# Mutating a nanobody against an iron-molybdenum cofactor biosynthesis domain protein

The target was a dinitrogenase iron-molybdenum cofactor biosynthesis domain-containing protein from Methanobacteriales, possibly represented here by a single domain. The binder was a 121-residue nanobody.

Target sequence: MFGRYRFGSIEYGNKEYNHDIIVHIDGSVSKREKSLSREKYGTSHILSDREIEKLVNENPDVLVVGCGEVGALKVSDEAKNLVKENGIKLVSLPTPEAIKKFNKLKKEGKKVNALIHVTC

Starting nanobody: QVQLQESGGGLVQAGGSLRLSCAASGRTFSIYAMGWFRQAPGTEREFVAAIGRSSGRTYYADSVKGRFTISIDKAKNTVYLQMNSLKPEDTAVYYCAAFGRGSEYEIDNYWGQGTQVTVSS

In silico complex, binder last:
């Protein structure tokens, strides 16, 4: 379950992270691999299909993207297409809203994973 | 669709000031925040500042806190970036951004063409 969010900081499973994270279906947490998007688009502010491939391959019911406090992380068209092609619902919201949606879906028993941008 | 028009860039000496403006036009009613990013050659685009349209809440990158001030004129759908105490490291193309609600589950981001800011030593 996600806990407290502040600009630049996010809690998951009673641990605080000061960087962008991925939450896997099994509840494990890894660091976002920004280089995969940076190499493709020249910026980590556009989320590539390469970055989310592993999340898509987990075959969740819903992939939740926390797009930052104001939503400055853009989900690329290529990433959106990859999610749709695999029958996965995409939720891409400002991070305060995204984490609430994630927790609700997980409580409802859905298979859900997430990529969370913690700054803007 | 939303179009963004930046202005106010230019050449300035270190220690100087510039004021950037960005006017949003088109279907602007869904915009909930606006902000500024910048990109120097050979680097990725980085966050500078953002402001919530209704809340007026501001956010700044650590590198600009205390020197830059973001503000918004909601009636004109225009965001401003006052840049004081400029340093050569602030040299970049500055991009305006607008953040809007595309649907209940999706946001849309809009970007301007950029305006060059050059700070000479």
């Amino acid at each position: 379950m996600f806990g407290r969010y502040r600009f630049g900081s996010i809690e998951y499973g009673n641990k605080e992270y000061n960087h962008d994270i991925i939450v896997h279906i099994d509840g494990s947490v890894s660091k976002r691999e920004k280089s995969l998007s940076r190499e493709k688009y020249g910026t980590s502010h556009i989320l590539s299909d390469r970055e989310i491939e592993k999340l898509v391959n987990e075959n969740p019911d819903v992939l939740v993207v926390g797009c930052g406090e104001v939503g400055a992380l853009k989900v690329s068209d290529e990433a959106k297409n990859l999610v749709k092609e695999n029958g996965i619902k995409l939720v891409s919201l400002p991070t305060p809203e995204a984490i609430k949606k994630f927790n609700k879906l997980k409580k409802e028993g859905k298979k859900v994973n997430a990529l969370i941008h913690v700054t803007c | 669709q939303v179009q963004l028009q930046e202005s106010g860039g230019g050449l300035v000496q270190a220690g100087g000031s510039l004021r950037l403006s960005c006017a949003a036009s088109g279907r602007t009613f869904s915009i909930y925040a606006m902000g500024w990013f910048r990109q120097a050659p050979g680097t990725e685009r980085e966050f500078v500042a953002a402001i919530g349209r209704s809340s007026g809440r501001t956010y700044y990158a650590d590198s600009v806190k205390g020197r830059f001030t973001i503000s918004i004129d909601k009636a004109k759908n225009t965001v401003y970036l006052q840049m004081n105490s400029l340093k050569p490291e602030d040299t970049a193309v500055y991009y305006c951004a607008a953040f809007g609600r595309g649907s209940e589950y999706e946001i849309d981001n809009y970007w301007g063409q950029g305006t060059q800011v050059t700070v000479s030593s």

The target site included a loop running from Cys67 to Lys74, a strand from Lys89 to Leu93 followed by Pro94, and charged helix residues such as Lys80, Glu97 and Lys101. Numbering is sequential along each chain and follows no antibody scheme.

All structures were predicted, and every outcome came from comparing modelled interfaces, with nothing measured. Each variant carried one nanobody mutation and was compared with the current lead, initially the starting design.

## Isoleucine 107 to valine

Changing isoleucine 107 to valine in CDR3 left computed binding about the same. Isoleucine had packed against the target's Cys67, Gly71 and Pro94. The shorter valine touched Leu93 and Pro94 and kept the backbone hydrogen bond to Ser92, apparently an even trade. The lead retained isoleucine.

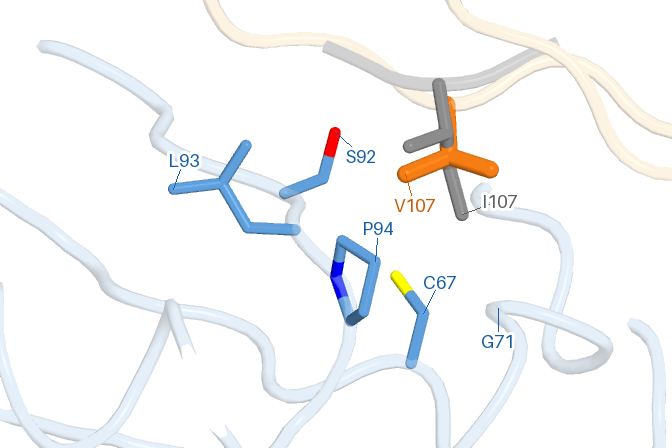
Isoleucine 107 (gray) to valine (orange), with target residues Cys67, Gly71, Ser92, Leu93 and Pro94 in blue. In every panel, a dashed line is a polar contact in that particular model; only those that persist from model to model count as bonds in the text.

## Alanine 50 to glycine

Mutating alanine 50 to glycine in CDR2 made little difference in silico. Alanine had only grazed the target's Val70 and Cys120, so its methyl group probably contributed little. Glycine made no stable contact and was not adopted.

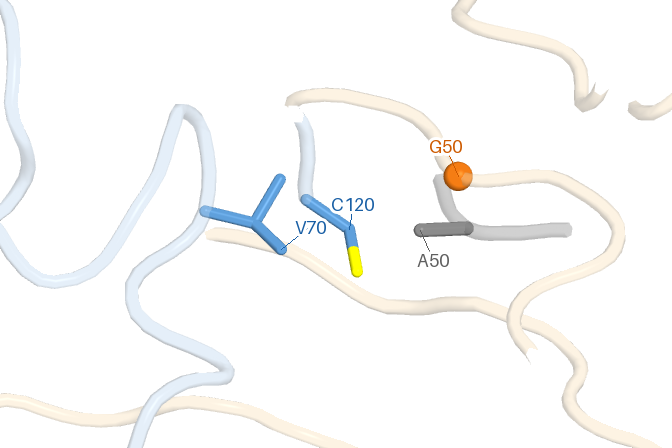
Alanine 50 to glycine, with target Val70 and Cys120.

## Glutamate 104 to tryptophan

With glutamate 104 changed to tryptophan in CDR3, the modelled interface held steady. Glutamate had merely brushed the target's Leu93, and the large indole found no lasting partner, suggesting a position outside the contact surface. Glutamate stayed.

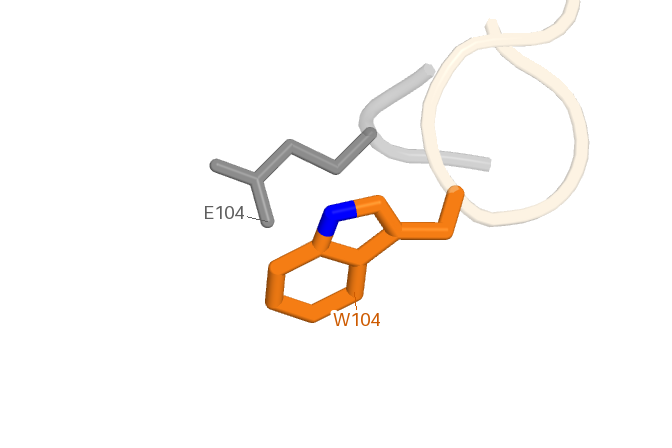
Glutamate 104 to tryptophan, with no target residue near enough to draw.

## Tyrosine 105 to serine

The CDR3 variant taking tyrosine 105 to serine performed on a par with the lead in silico and was set aside. Tyrosine had rested against the target's Lys89 and Lys101, whereas serine touched Val91. Both paired with Ser92 through the backbone, which may have mattered more than the ring.

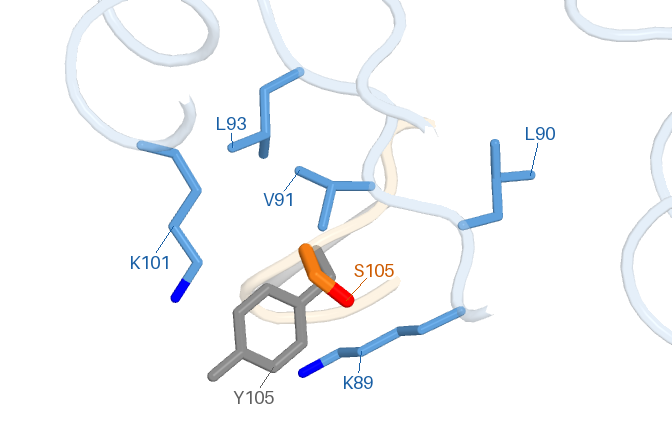
Tyrosine 105 to serine, with target Lys89, Val91 and Lys101.

## Tyrosine 59 to methionine

Computed binding went up on changing tyrosine 59 to methionine in CDR2. Methionine kept tyrosine's packing against the target's Phe7, Glu69 and Val70 but gave up the hydrogen bond to Glu69. Elsewhere, the nanobody's Ala33 lost touch with Val70, and its Glu106 lost a salt bridge to Lys80. A flexible, nonpolar side chain may have fitted better, though the contacts alone did not explain the gain. This variant became the current lead.

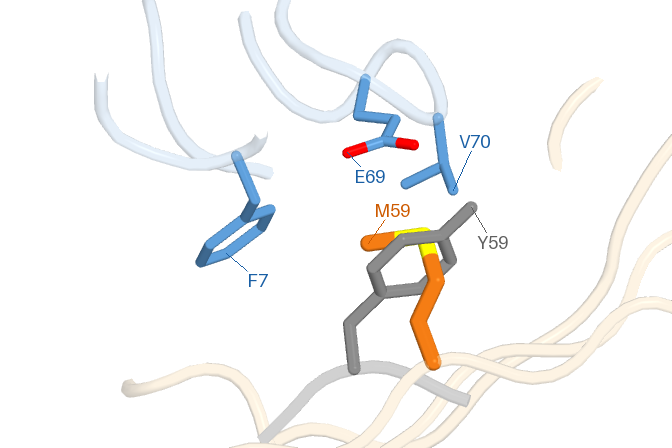
Tyrosine 59 to methionine, with target Phe7, Glu69 and Val70.

## Tyrosine 32 to aspartate

Changing tyrosine 32 to aspartate in CDR1 made the modelled interface deteriorate sharply. Tyrosine had hydrogen-bonded to the backbone of the target's Val70 and packed against Pro94. Aspartate made no stable contact, probably being too short and too polar for either job. The lead kept tyrosine.

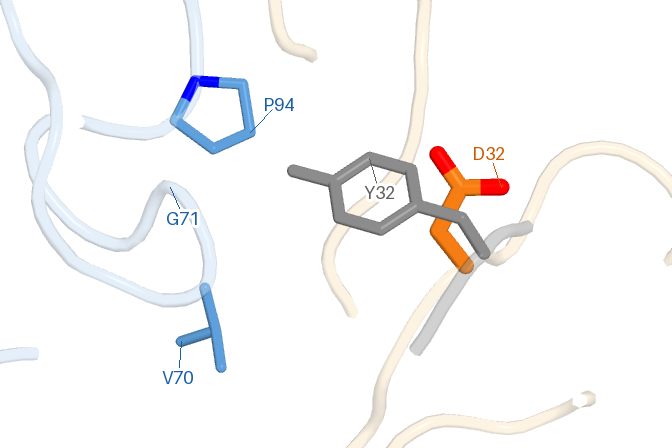
Tyrosine 32 to aspartate, with target Val70, Gly71 and Pro94.

## Isoleucine 107 to leucine

Swapping isoleucine 107 to leucine had no clear effect on computed binding. In the current lead, isoleucine touched the target's Cys67, Gly71, Leu93 and Pro94. Leucine lost the Gly71 contact and the backbone bond to Ser92 but kept the remaining packing, which seemed sufficient. It was not carried forward.

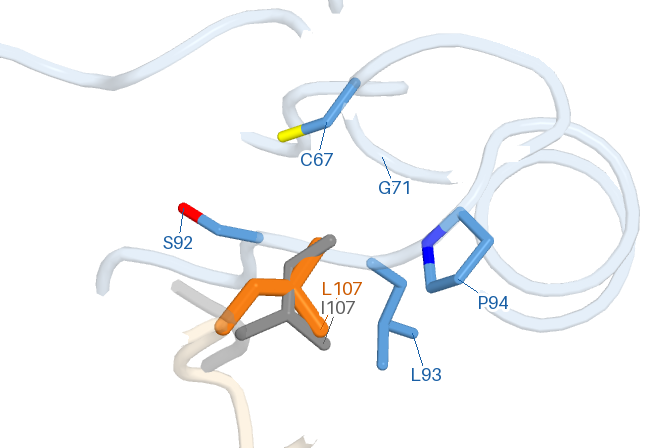
Isoleucine 107 to leucine, with target Cys67, Gly71, Ser92, Leu93 and Pro94.

## Arginine 101 to isoleucine

The CDR3 mutation of arginine 101 to isoleucine underperformed badly in silico and was dropped. Arginine had formed a salt bridge with the target's Glu97, while isoleucine packed against Pro94 instead. That nonpolar contact apparently could not compensate for leaving the carboxylate without its partner.

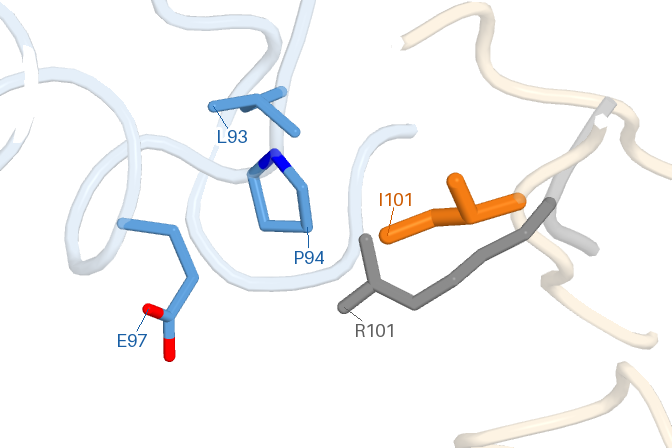
Arginine 101 to isoleucine, with target Leu93, Pro94 and Glu97.

## Tyrosine 32 to arginine

Computed binding went down steeply with tyrosine 32 changed to arginine. The new residue abandoned the target's Val70 and Pro94 for a salt bridge with Glu97. Meanwhile, the nanobody's Arg101 lost its own bridge to Glu97, and Ile107 lost its backbone bond to Ser92. As with aspartate, losing tyrosine's contacts was a likely cause, and the two arginines may also have competed. Tyrosine remained.

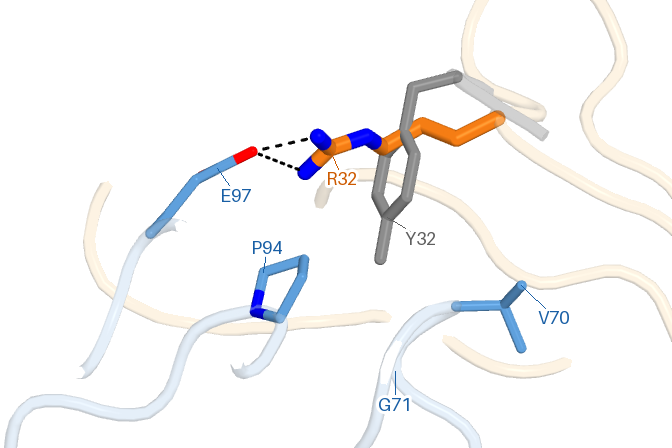
Tyrosine 32 to arginine, with target Val70, Pro94 and Glu97.

## Arginine 101 to tyrosine

Mutating arginine 101 to tyrosine left the modelled interface about as good as before. The salt bridge gave way to a hydrogen bond with the same target residue, Glu97, plus packing against it and Leu93. Together with the isoleucine result, this suggested that a polar group reaching Glu97 mattered more than a positive charge. The lead retained arginine.

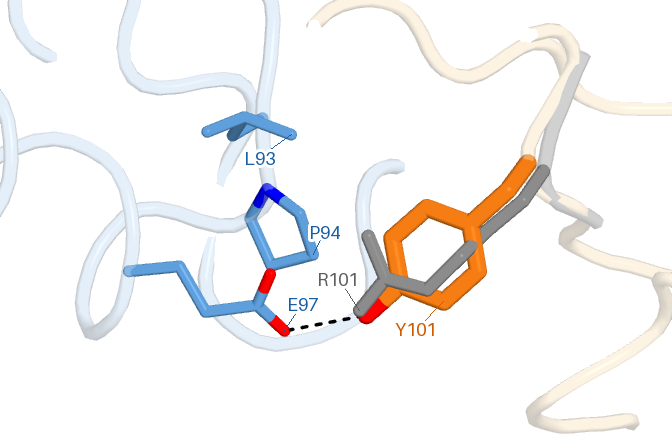
Arginine 101 to tyrosine, with target Leu93, Pro94 and Glu97.

## Glycine 52 to tyrosine

The CDR2 variant taking glycine 52 to tyrosine outperformed the lead in silico. Glycine had made no stable contact, but tyrosine packed against the target's Val70 and hydrogen-bonded to the backbone of Glu69. The salt bridge from nanobody Glu106 to Lys80 also returned. A ring with a polar tip plausibly suited this loop, which offered both nonpolar surface and an accessible backbone. The new lead carried Tyr52 and Met59.

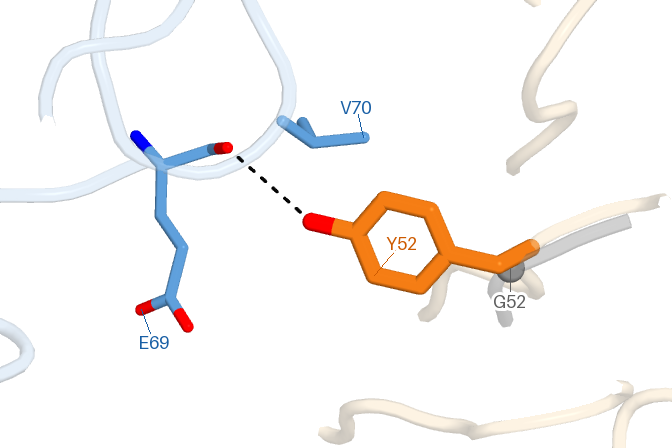
Glycine 52 to tyrosine, with target Glu69 and Val70.

## Asparagine 109 to leucine

On changing asparagine 109 to leucine in CDR3, the modelled interface deteriorated severely. Asparagine had hydrogen-bonded to the backbone of the target's Gly71 and Ala72, while leucine only packed against Ala72. Nearby, nanobody Ile107 lost its bond to Ser92 and Asp108 lost a salt bridge to Lys74. The amide had probably helped hold this stretch of CDR3 in place, and the lead kept it.

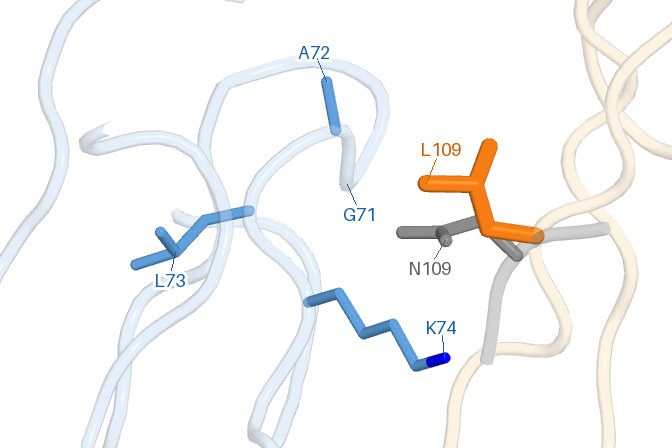
Asparagine 109 to leucine, with target Gly71, Ala72 and Lys74.

## Isoleucine 107 to asparagine

Taking isoleucine 107 to asparagine sent computed binding far down. Of isoleucine's target contacts, only Pro94 survived, and the bridge from nanobody Asp108 to Lys74 disappeared too. Asparagine is close to leucine in size, so its polarity was the likely problem in these nonpolar surroundings. The variant was discarded.

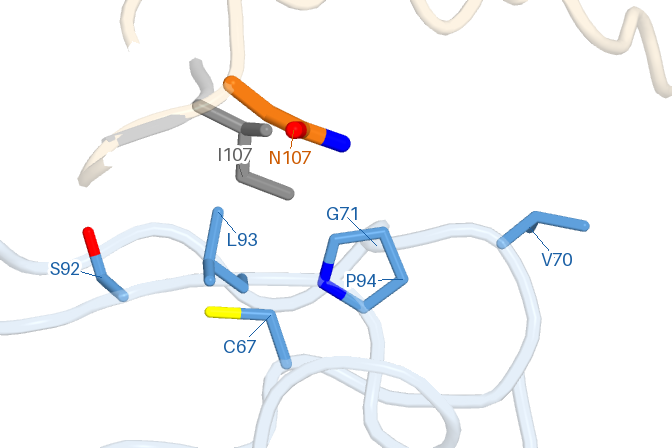
Isoleucine 107 to asparagine, with target Cys67, Gly71, Ser92, Leu93 and Pro94.

## Tyrosine 105 to aspartate

Changing tyrosine 105 to aspartate roughly matched the lead in silico. Aspartate replaced packing against the target's Lys89 and Lys101 with salt bridges to both, keeping the Val91 contact and the backbone bond to Ser92. Nanobody Glu106 lost its bridge to Lys80. Surface charge pairs must compete with water, which may explain the lack of gain. Tyrosine stayed.

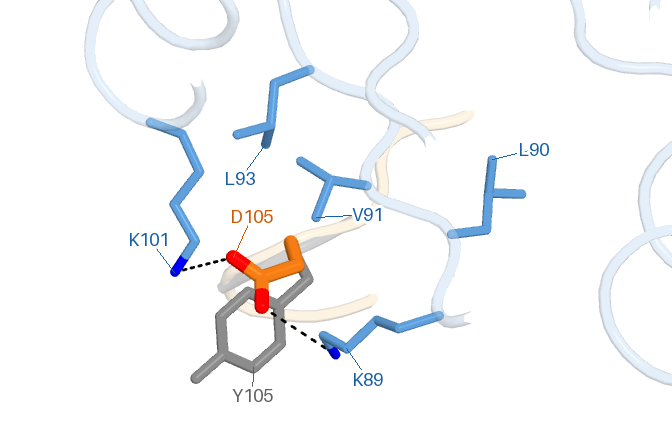
Tyrosine 105 to aspartate, with target Lys89, Val91 and Lys101.

## Tyrosine 105 to phenylalanine

Computed binding barely moved with tyrosine 105 changed to phenylalanine. The ring still lay against the target's Lys89, Val91 and Lys101, and the backbone still paired with Ser92. The hydroxyl therefore seemed dispensable, but the lead was unchanged.

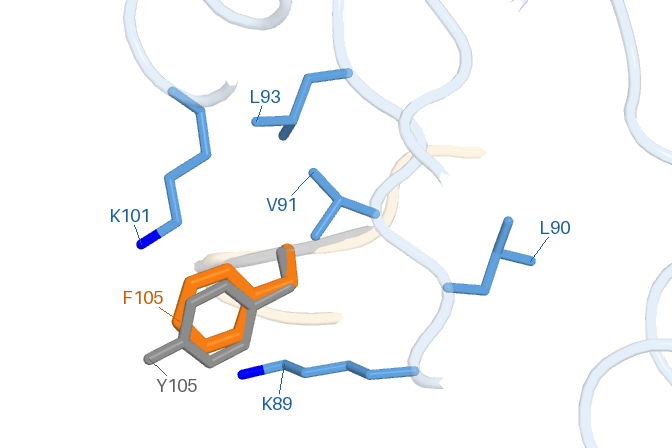
Tyrosine 105 to phenylalanine, with target Lys89, Val91 and Lys101.

## Isoleucine 107 to alanine

The variant taking isoleucine 107 to alanine underperformed by a wide margin in silico and was not kept. Alanine preserved the backbone bond to the target's Ser92 but lost all packing against Cys67, Gly71, Leu93 and Pro94. Leucine had lost that bond without penalty, so nonpolar bulk appeared to be what this position needed.

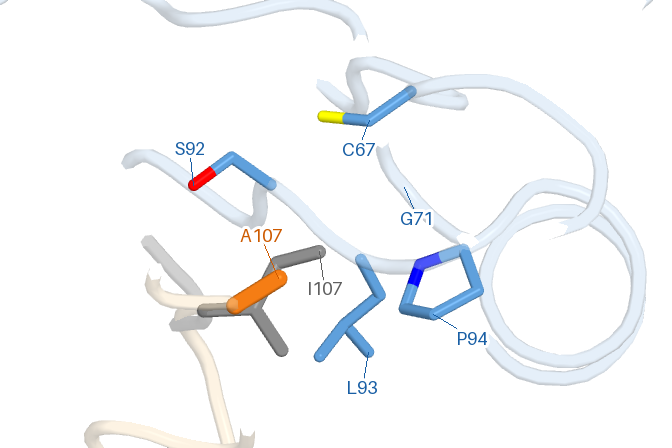
Isoleucine 107 to alanine, with target Cys67, Gly71, Ser92, Leu93 and Pro94.

## Glutamate 106 to aspartate

Mutating glutamate 106 to aspartate in CDR3 brought computed binding down. Both residues formed a salt bridge with the target's Lys80, although neighboring Ile107 lost its contact with target Gly71. The shorter side chain may have tugged on the loop, but the contacts gave no clear explanation. Glutamate was retained.

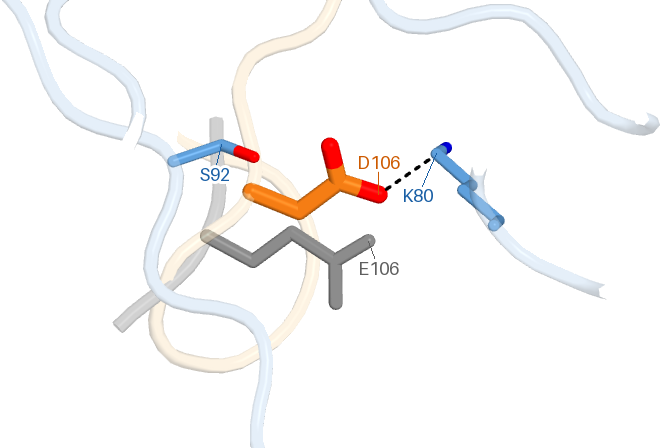
Glutamate 106 to aspartate, with target Lys80 and Ser92.

## Glycine 102 to leucine

The modelled interface improved when CDR3 was mutated from glycine 102 to leucine. Neither residue made a stable target contact, so the contacts did not account for the gain. Leucine may have restricted the loop's flexibility in a useful way. This variant became the lead.

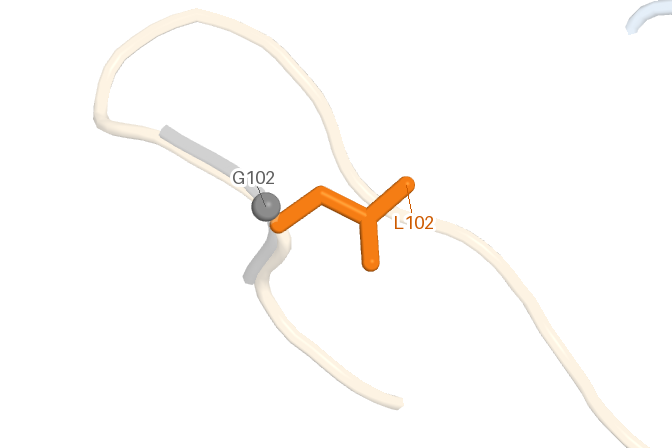
Glycine 102 to leucine, with no target residue near enough to draw.

## The final design

The best design combined tyrosine 59 to methionine, glycine 52 to tyrosine and glycine 102 to leucine. It far outperformed the starting nanobody in silico, and its interface was predicted with confidence.

Final nanobody: QVQLQESGGGLVQAGGSLRLSCAASGRTFSIYAMGWFRQAPGTEREFVAAIYRSSGRTMYADSVKGRFTISIDKAKNTVYLQMNSLKPEDTAVYYCAAFGRLSEYEIDNYWGQGTQVTVSS

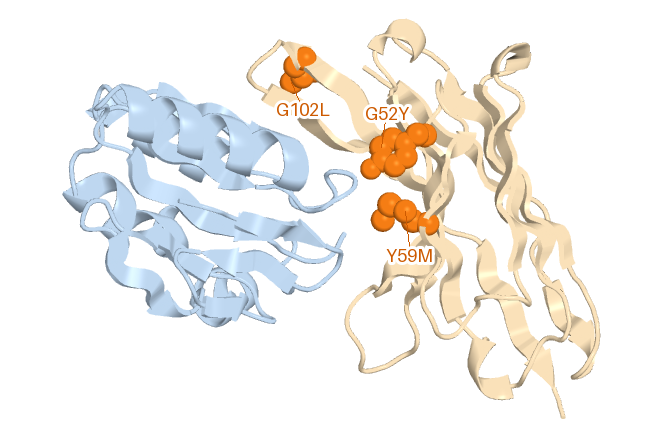
The whole final complex, with the target in pale blue, the nanobody in pale orange and the mutated side chains as orange spheres.

## What the target wants from a binder

The predictions favored a nanobody that engaged the target's Cys67 to Lys74 loop and the surface around Pro94. Position 107 needed a nonpolar side chain at least as large as valine, reaching target Leu93 and Pro94. Tyr32 and Asn109 supplied hydrogen bonds to the target loop's backbone, and every replacement tried for them was costly. Position 101 needed a long side chain with a polar end, arginine or tyrosine, for target Glu97.

In CDR2, the models preferred tyrosine at 52 and methionine at 59, beside target Glu69, Val70 and Phe7. In CDR3, they preferred glutamate to aspartate at 106 and leucine to glycine at 102, for uncertain reasons. Positions 50, 104 and 105 tolerated the changes tried, with 105 always keeping its backbone bond to target Ser92.

The predictions argued against a tiny or polar residue at 107, a charged one at 32, and nonpolar substitutes that removed the polar contacts of 101 or 109. New salt bridges, at the two positions where they were added, brought no predicted gain.